The target is a TfoX N-terminal domain-containing protein from Rhodospirillales.

Target sequence: MLPSSFVGHVLDLLRPLGGVSARRMFGGYGLYKDGLMFALIAEDILYFKADTATEPSFRSAGMHPFTYRRRGRRTPVVMSYWEASPELFDDAEAMARWAARALDAAGRARKSGPTRPKPAPQNF

Starting nanobody, numbered sequentially: QVQLVESGGGLVQPGGSLRLSCAASGFIALIKDMGWYRQAPGKQRELVARFSLEGNANYADSVKGRFTISGDNAKNTVYLQMNSLKPEDTAVYYCNADIPLRGSRNLLDDYWGQGTQVTVSS

Backbone model:
Amino acid sequence: MLPSSFVGHVLDLLRPLGGVSARRMFGGYGLYKDGLMFALIAEDILYFKADTATEPSFRSAGMHPFTYRRRGRRTPVVMSYWEASPELFDDAEAMARWAARALDAAGRARKSGPTRPKPAPQNF
Amino acid sequence: QVQLVESGGGLVQPGGSLRLSCAASGFIALIKDMGWYRQAPGKQRELVARFSLEGNANYADSVKGRFTISGDNAKNTVYLQMNSLKPEDTAVYYCNADIPLRGSRNLLDDYWGQGTQVTVSS
Repeated sequence: MLPSSFVGHVLDLLRPLGGVSARRMFGGYGLYKDGLMFALIAEDILYFKADTATEPSFRSAGMHPFTYRRRGRRTPVVMSYWEASPELFDDAEAMARWAARALDAAGRARKSGPTRPKPAPQNF
Repeated sequence: QVQLVESGGGLVQPGGSLRLSCAASGFIALIKDMGWYRQAPGKQRELVARFSLEGNANYADSVKGRFTISGDNAKNTVYLQMNSLKPEDTAVYYCNADIPLRGSRNLLDDYWGQGTQVTVSS
């Protein structure tokens, strides 16, 4: 199955990294290198994996994390993926540098162990 | 509208196997994670297995090594393979997913299926 034109464009921009592929997932695509998911694409928006080591760099560059609010919950859910800023799509060298940071973060996360389970709902 | 539909429950002998399916339909944006919960009579609903966007799976201690969660992205379906079933596994099994609301990038809602009964007895 061929990826969308946006996914293809991102893969072209990331060609200097080598070995980047896209895999379908629920509602989007995951971007992989060496078995590590380092980015995702949903609704034609690119997001890079980040962690505590790289988040300050993303923030300083004006990028924003995916956050969600759950209905009936006060605490937002913060995803470890940050939206790539639009100017990166015109600068393949910058795009590759940010992707490399995301790969580093994905590598560290693989070594951290399993994700905590979602708590059961308390009220209906 | 979004629907989660479980199937594959039933009656099985101790030591047996069942495979549960949860198909998601309707408007589907990015699904943050999906999983299975169960509720036995007189007990609180408890986590069985969840799997994230990245494909990482987490299991309750009571099912590790016996149950496996997996997904089929093309069918928007999550499976729970249950092997070496015990009477203690008897419960209603519910599928759950966190799905962004249509037109909102920042608001999630919980979606639950109707449940499928699993009964393990001789």

Every structure and binding outcome here is a computer prediction, not a measurement.

Problem: In the starting nanobody, L30 in CDR1 rests against target L40, and L53 in CDR2 against target M25 and M79. N58 in CDR2 grazes target P114 and T115, while D109 in CDR3 forms a salt bridge with target R71. What does L30S/L53Y/N58L/D109E do?

Solution: It is predicted to diminish binding, so the starting sequence remains the working design. No reliable binding arrangement emerges. Disturbing the leucines' hydrophobic contacts may be costly, but the swaps cannot be judged separately.

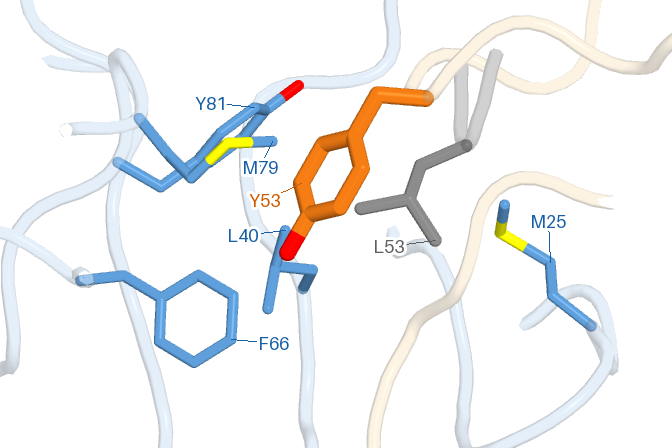
L53Y near target M25, L40 and M79, with the old side chain gray, the new one orange and target residues blue. Here and below, any dashes link polar atoms that lie close in one sampled model; the description keeps to bonds found in a majority of the models.

Problem: Binder L30 touches target L40, and N106 in CDR3 hydrogen-bonds to target R69, backbone to backbone. How does L30T/N106D fare?

Solution: This design is a poorer predicted binder, with no dependable placement on the target. Aspartate could make the same backbone bond, so suspicion falls on its charge or on the smaller, more polar threonine.

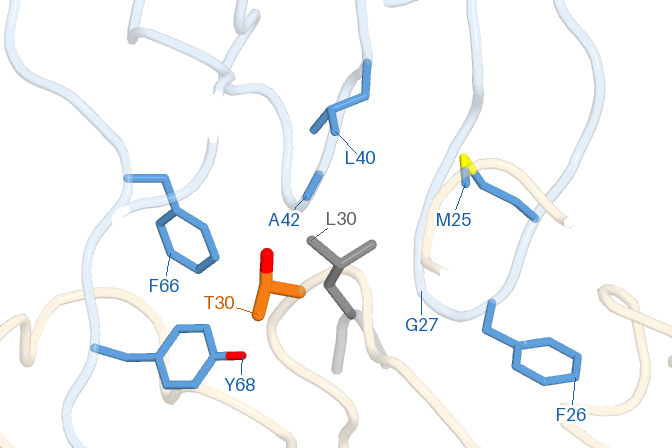
L30T among target M25, F26, L40 and F66.

Problem: I31 in CDR1 lies against target F26 and shares a backbone hydrogen bond with it. L101 in CDR3 only brushes target R71. What follows from I31K/L101M?

Solution: The pair is predicted to diminish binding and leaves the complex ill-defined. Lysine is the likelier cause, since it puts a charge where a hydrophobic side chain met an aromatic ring.

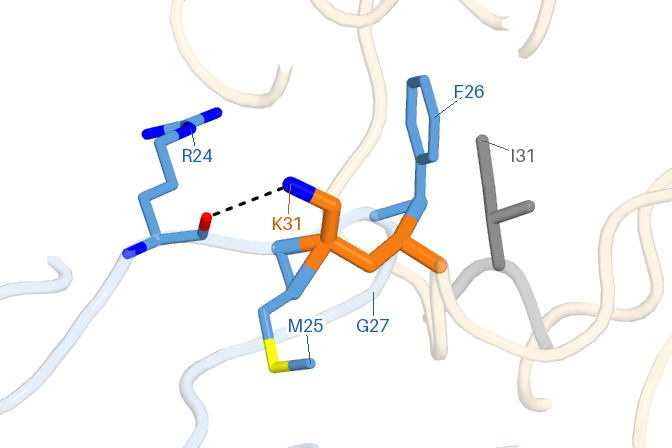
I31K beside target R24, M25 and F26.

Problem: Binder L30 contacts target L40, while D98 in CDR3 forms salt bridges with target R70 and K118. What is the effect of L30R/D98E?

Solution: The result is a poorer predicted binder whose position is uncertain. Glutamate keeps the charge but lengthens the reach, and arginine brings charge to a hydrophobic contact. Serine, threonine and arginine at binder position 30 all appear in poorer designs, suggesting that leucine suits it.

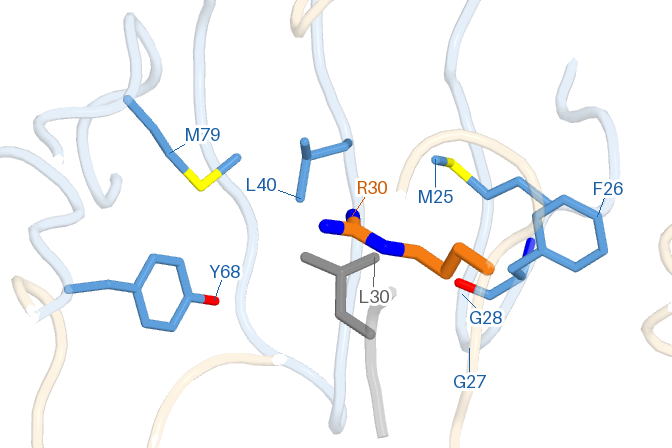
L30R, overlaid on the earlier design's pose, near target F26, L40 and Y68.

Problem: Binder L53 sits against target M25 and M79, and binder D109 pairs with target R71. How does L53I/D109G compare with the working design?

Solution: It is predicted to diminish binding, and no convincing complex forms. Isoleucine stays hydrophobic, whereas glycine gives up the salt bridge and may loosen CDR3, so D109G is the more plausible cause.

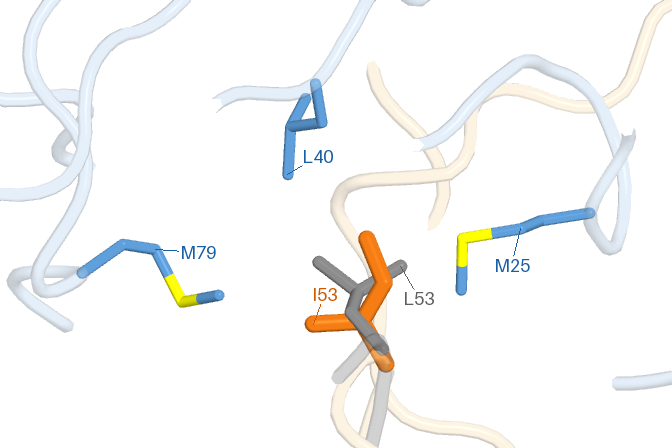
L53I with target M25, L40 and M79.

Problem: In CDR2, R50 presses against the like-charged target K118, and N58 skims target P114 and T115. In CDR3, L101 grazes target R71 and L107 leans on target R69. What comes of R50Y/N58Q/L101I/L107N?

Solution: Predicted binding is about the same, and the swaps are not kept. Binder Y50 and Q58 both settle against target P117, and binder L30 gains target F66. Binder I101 has no steady partner, and N107 only brushes target Y68 and R69. Relief of charge repulsion may offset lost packing, or these positions may matter little.

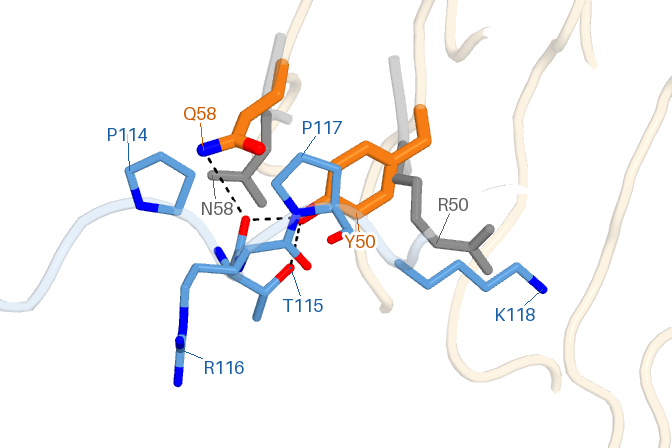
N58Q and R50Y along target P114 to K118.

Problem: Binder L53 contacts target M25 and M79, while binder L101 just reaches target R71. What happens with L53E/L101I?

Solution: This makes a poorer predicted binder with no trustworthy docking. L101I was tolerated in the previous design, which points toward L53E. A carboxylate probably sits badly against nonpolar methionines.

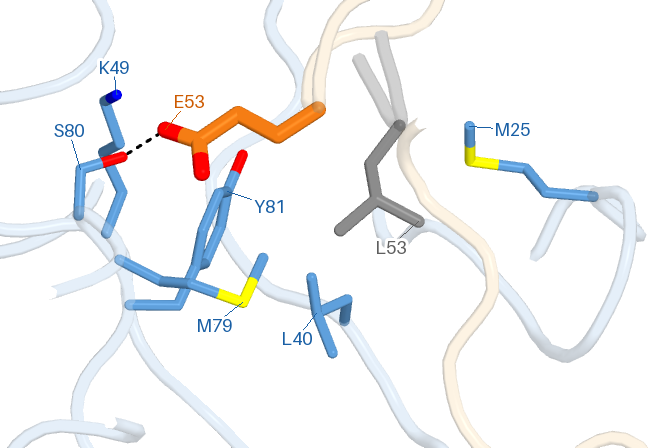
L53E near target M25, L40, K49 and M79.

Problem: Binder D98 pairs with target R70 and K118, and binder L101 lies at the edge of target R71. What does D98H/L101D do?

Solution: These swaps are predicted to diminish binding, leaving the nanobody's placement unresolved. Histidine largely gives up aspartate's charge pairing, perhaps with nothing in return, and a new acid at binder position 101 does not rescue the design.

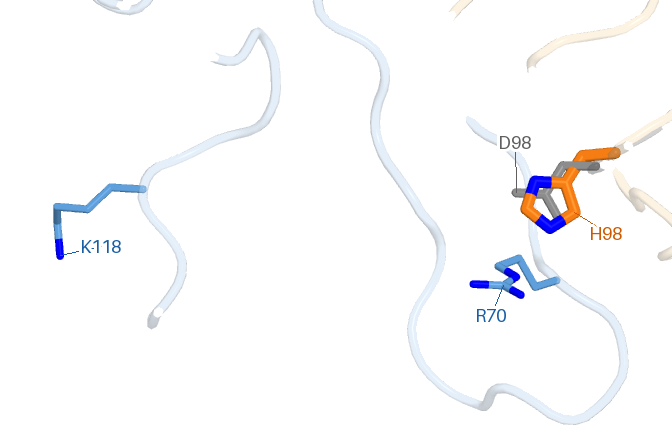
D98H with target R70 and K118.

Problem: Binder L53 rests on target M25 and M79, and binder D98 bridges target R70 and K118. How does L53T/D98H fare?

Solution: It is a poorer predicted binder, without a credible bound structure. Threonine offers the methionines less hydrophobic surface, but D98H also appears in the previous design, so either swap could be responsible.

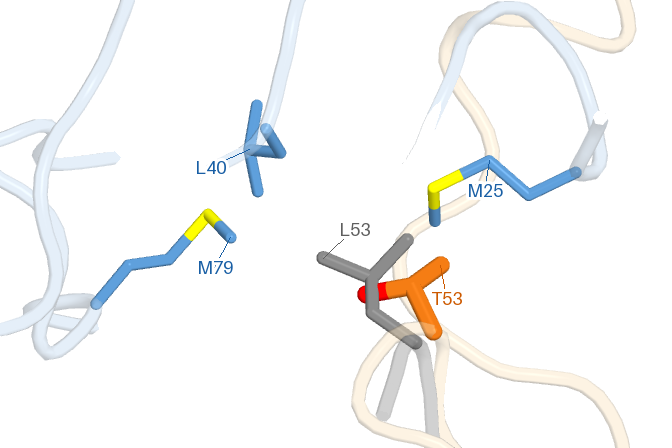
L53T, overlaid on the earlier design's pose, beside target M25, L40 and M79.

Problem: E54 in CDR2 forms a salt bridge with target K49, hydrogen-bonds to target Y81, and lies against that ring and target M37. R105 in CDR3 touches target I45 and pairs with target E83. What is the effect of E54F/R105L?

Solution: The combination is predicted to diminish binding, and no clear binding mode appears. Neither hydrophobic replacement can form a salt bridge or side-chain hydrogen bond, which probably leaves polar target groups short of partners.

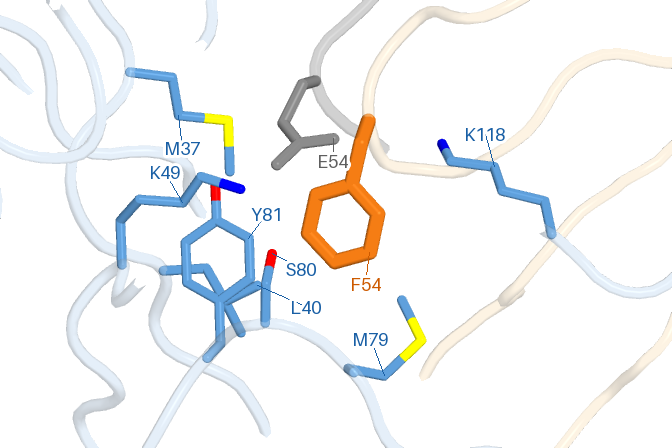
E54F among target M37, K49 and Y81.

Problem: A29 in CDR1 lightly touches target F26, G27 and E43. Binder E54 reaches target M37, K49 and Y81. What follows from A29S/E54D?

Solution: A poorer predicted binder results, with its orientation in doubt. Aspartate keeps the negative charge but is one carbon shorter, so it may fall short of glutamate's partners. The serine's share is unknown.

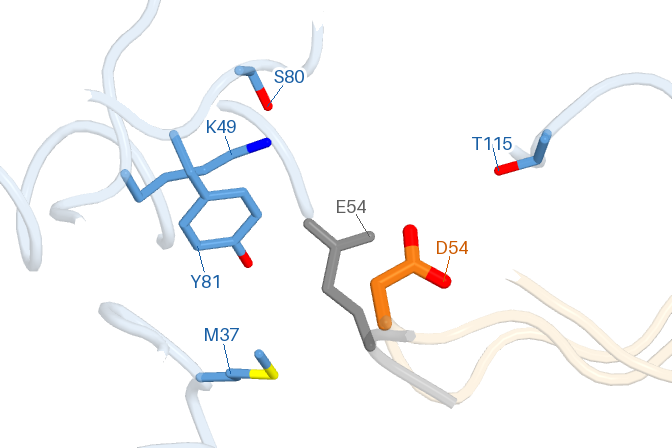
E54D near target M37, K49 and Y81.

Problem: Binder L101 brushes target R71, while binder R105 meets target I45 and E83. How does L101E/R105I compare?

Solution: It is predicted to diminish binding and yields no dependable structure. As with R105L, a positive charge near the acidic target E83 is removed, which may matter, although neither swap is tested alone.

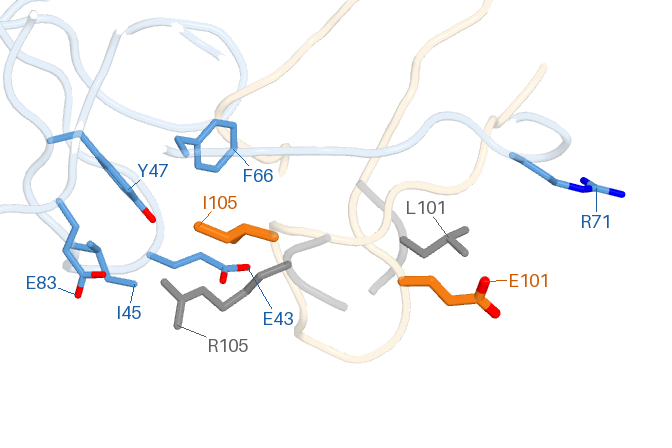
R105I and L101E with target E43, I45, R71 and E83.

Problem: K32 in CDR1 lies against target V77, and binder L53 against target M25 and M79. What comes of K32M/L53V?

Solution: Predicted binding hardly changes, so the working design stays. Binder M32 nestles against target F66, Y68 and M79, V53 retains only target M25, and binder A29 now presses on target E43. New hydrophobic packing at position 32 may balance what the shorter valine loses.

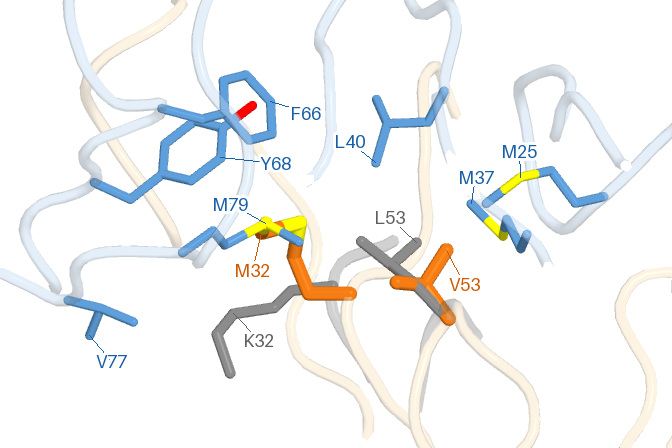
L53V and K32M among target M25, F66, Y68, V77 and M79.

Problem: Binder K32 touches target V77, R105 meets target I45 and E83, and N106 bonds to the backbone of target R69. L108 in CDR3 rests on target Y68 and R70, with backbone bonds to target R69 and R71. What does K32L/R105K/N106R/L108A do?

Solution: It is predicted to boost binding and becomes the working design. Binder L32 fits against target F66, Y68 and M79, as methionine did, suggesting that this patch suits a hydrophobic side chain. Binder R106 and A108 preserve the backbone bonds, and A108 still touches target Y68, while binder K105 makes only glancing contacts.

Elsewhere, binder E54 trades its bonds to target K49 and Y81 for hydrogen bonds to target S80 and packing on target M79. Binder D110 loses its salt bridge with target K118. No single swap can take the credit.

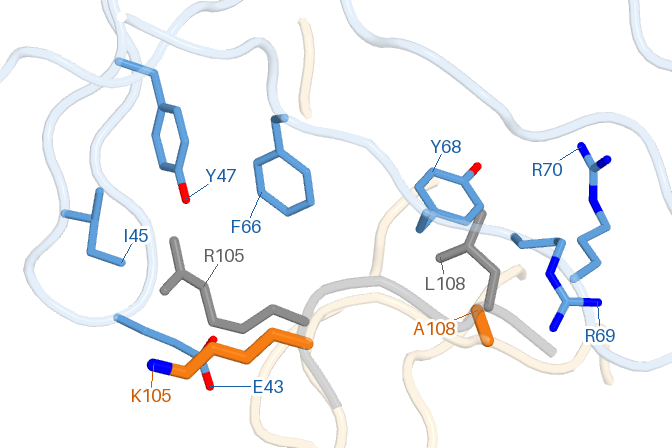
L108A and R105K with target E43, I45, F66, Y68 and R70.

Problem: In the new working design, binder A29 grazes target G27 and E43. Binder D98 hydrogen-bonds to target Y68, lies along target R70, and forms salt bridges with target R70 and K118. What happens with A29S/D98L?

Solution: This is a better predicted binder, and both swaps carry forward. The nanobody shifts, with S29 against target E43 and L98 against target Y68 and R70. Binder D110 now pairs with target R70, and binder E54 regains target K49, though it stops packing on target Y81.

Leucine probably suits the tyrosine ring and arginine's hydrocarbon stem while another acid handles the charge. A29S also appeared in a poorer design, which strengthens the suspicion against E54D there.

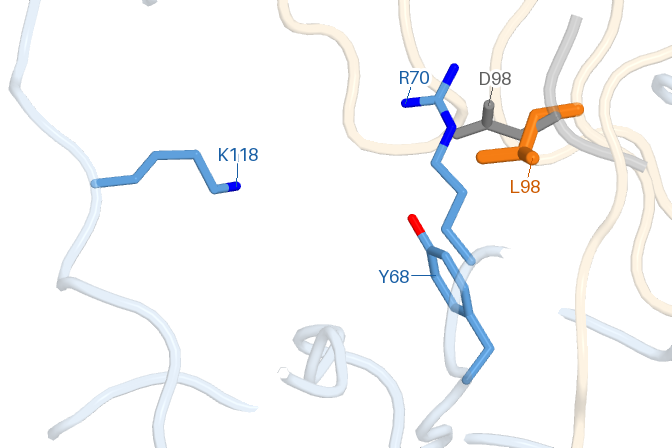
D98L with target Y68, R70 and K118.

Problem: Binder L98 now lies on target Y68 and R70, and binder L107 on target R69 and R71. How does L98Y/L107G fare?

Solution: It is predicted to diminish binding sharply and is dropped. Binder Y98 packs along target Y68 to R70 and hydrogen-bonds to the backbone of target R69 to R71, while G107 has no steady contact. Binder D33 gains a salt bridge with target R70, but binder A108 loses its backbone bonds to target R69 and R71, and L32 loses target M79.

The bulky tyrosine may displace the loop from the target backbone, and glycine's flexibility could add to the damage.

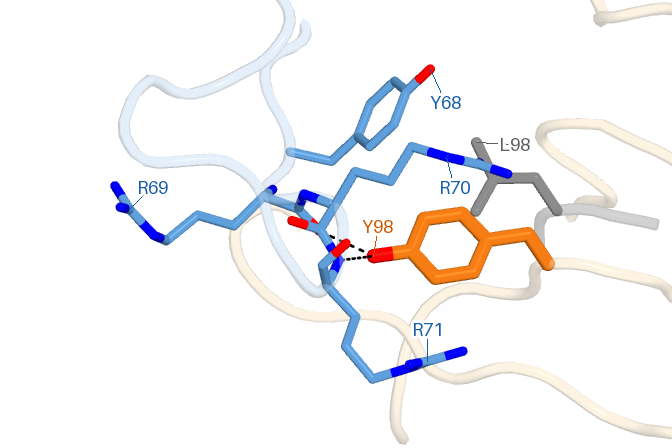
L98Y along target Y68, R69, R70 and R71.

Problem: S52 in CDR2 has no steady target partner, and P100 in CDR3 just grazes target F66. What is the effect of S52D/P100L?

Solution: The pair is predicted to boost binding and joins the working design. Binder L100 sits against target F66, while D52 only brushes target F124. Binder E54 recovers its hydrogen bond and packing with target Y81, although binder L30, L32 and L53 lose target A42, F66 and L40, respectively. Leucine's longer reach toward the aromatic ring is a plausible reason, but its effect is not isolated.

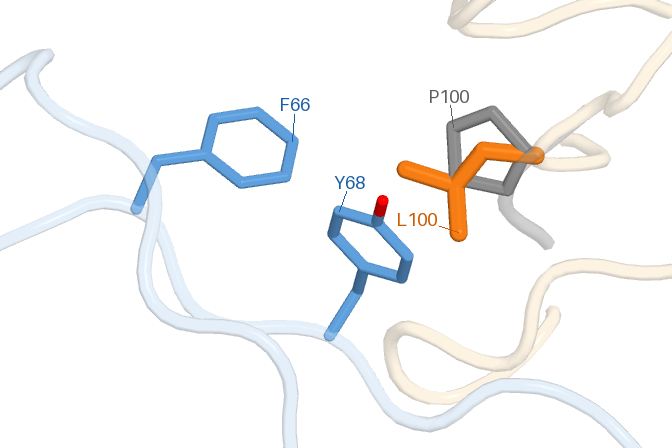
P100L beside target F66 and Y68.

Problem: Binder L98 rests on target R70, and binder L100 on target F66. What follows from L98F/L100Y?

Solution: This design is a poorer predicted binder and is set aside. Both new rings keep the old partners and add target Y68, but binder R106 loses its hydrogen bond to target Y47 and its packing on target F66 and Y68. The rings probably crowd out the arginine.

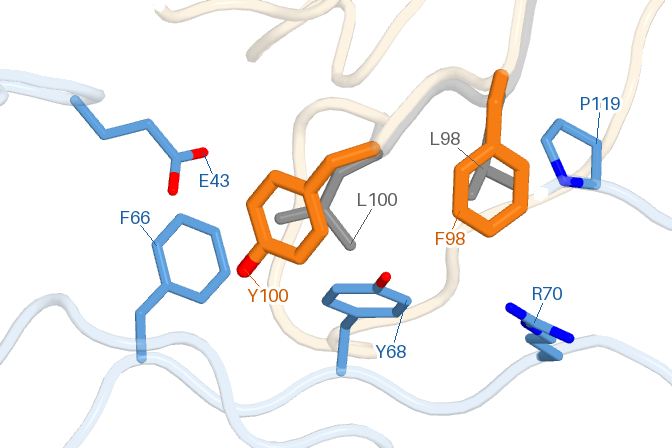
L98F and L100Y among target F66, Y68 and R70.

The best design carries A29S/K32L/S52D/D98L/P100L/R105K/N106R/L108A. It is a far better predicted binder than the start, though its modelled interface is only moderately certain.

Final sequence: QVQLVESGGGLVQPGGSLRLSCAASGFISLILDMGWYRQAPGKQRELVARFDLEGNANYADSVKGRFTISGDNAKNTVYLQMNSLKPEDTAVYYCNALILLRGSKRLADDYWGQGTQVTVSS

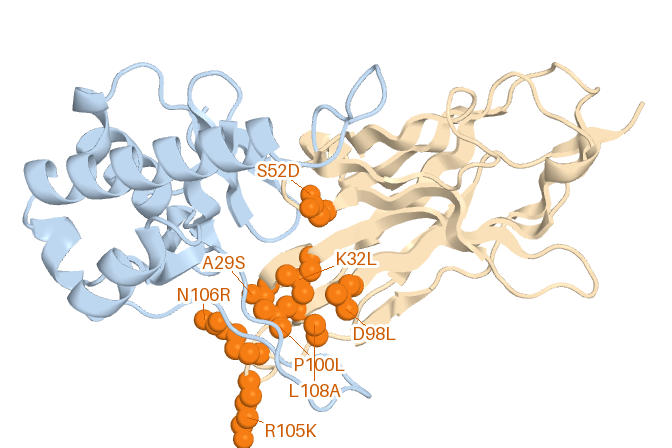
The final complex, with the target pale blue, the binder pale orange and side chains that differ from the start as orange spheres.

The predictions favor aliphatic side chains on this target's aromatic and methionine surfaces. Binder I28 and I31 cover target F26, L30 and L100 meet target F66, L32 meets target Y68 and M79, L53 touches target M37, and L98 lies along target R70. Framework N73 and N76 add contacts with target R24 to F26.

They also favor CDR3 backbone bonds from binder R106 and A108 to target R69 and R71, supported by L107. Polar partners complete the interface: binder S29 for target E43, a full-length glutamate at binder position 54 for target K49 and Y81, binder R106 for target Y47, and binder D109 and D110 for target R71 and R70.

The predictions disfavor polar or charged replacements at binder positions 30, 31 and 53, hydrophobic ones at 105, glycine at 107 or 109, and aromatic rings at 98 and 100, where added contacts come with the loss of existing ones. Because every swap is tested alongside others, these preferences remain inferences.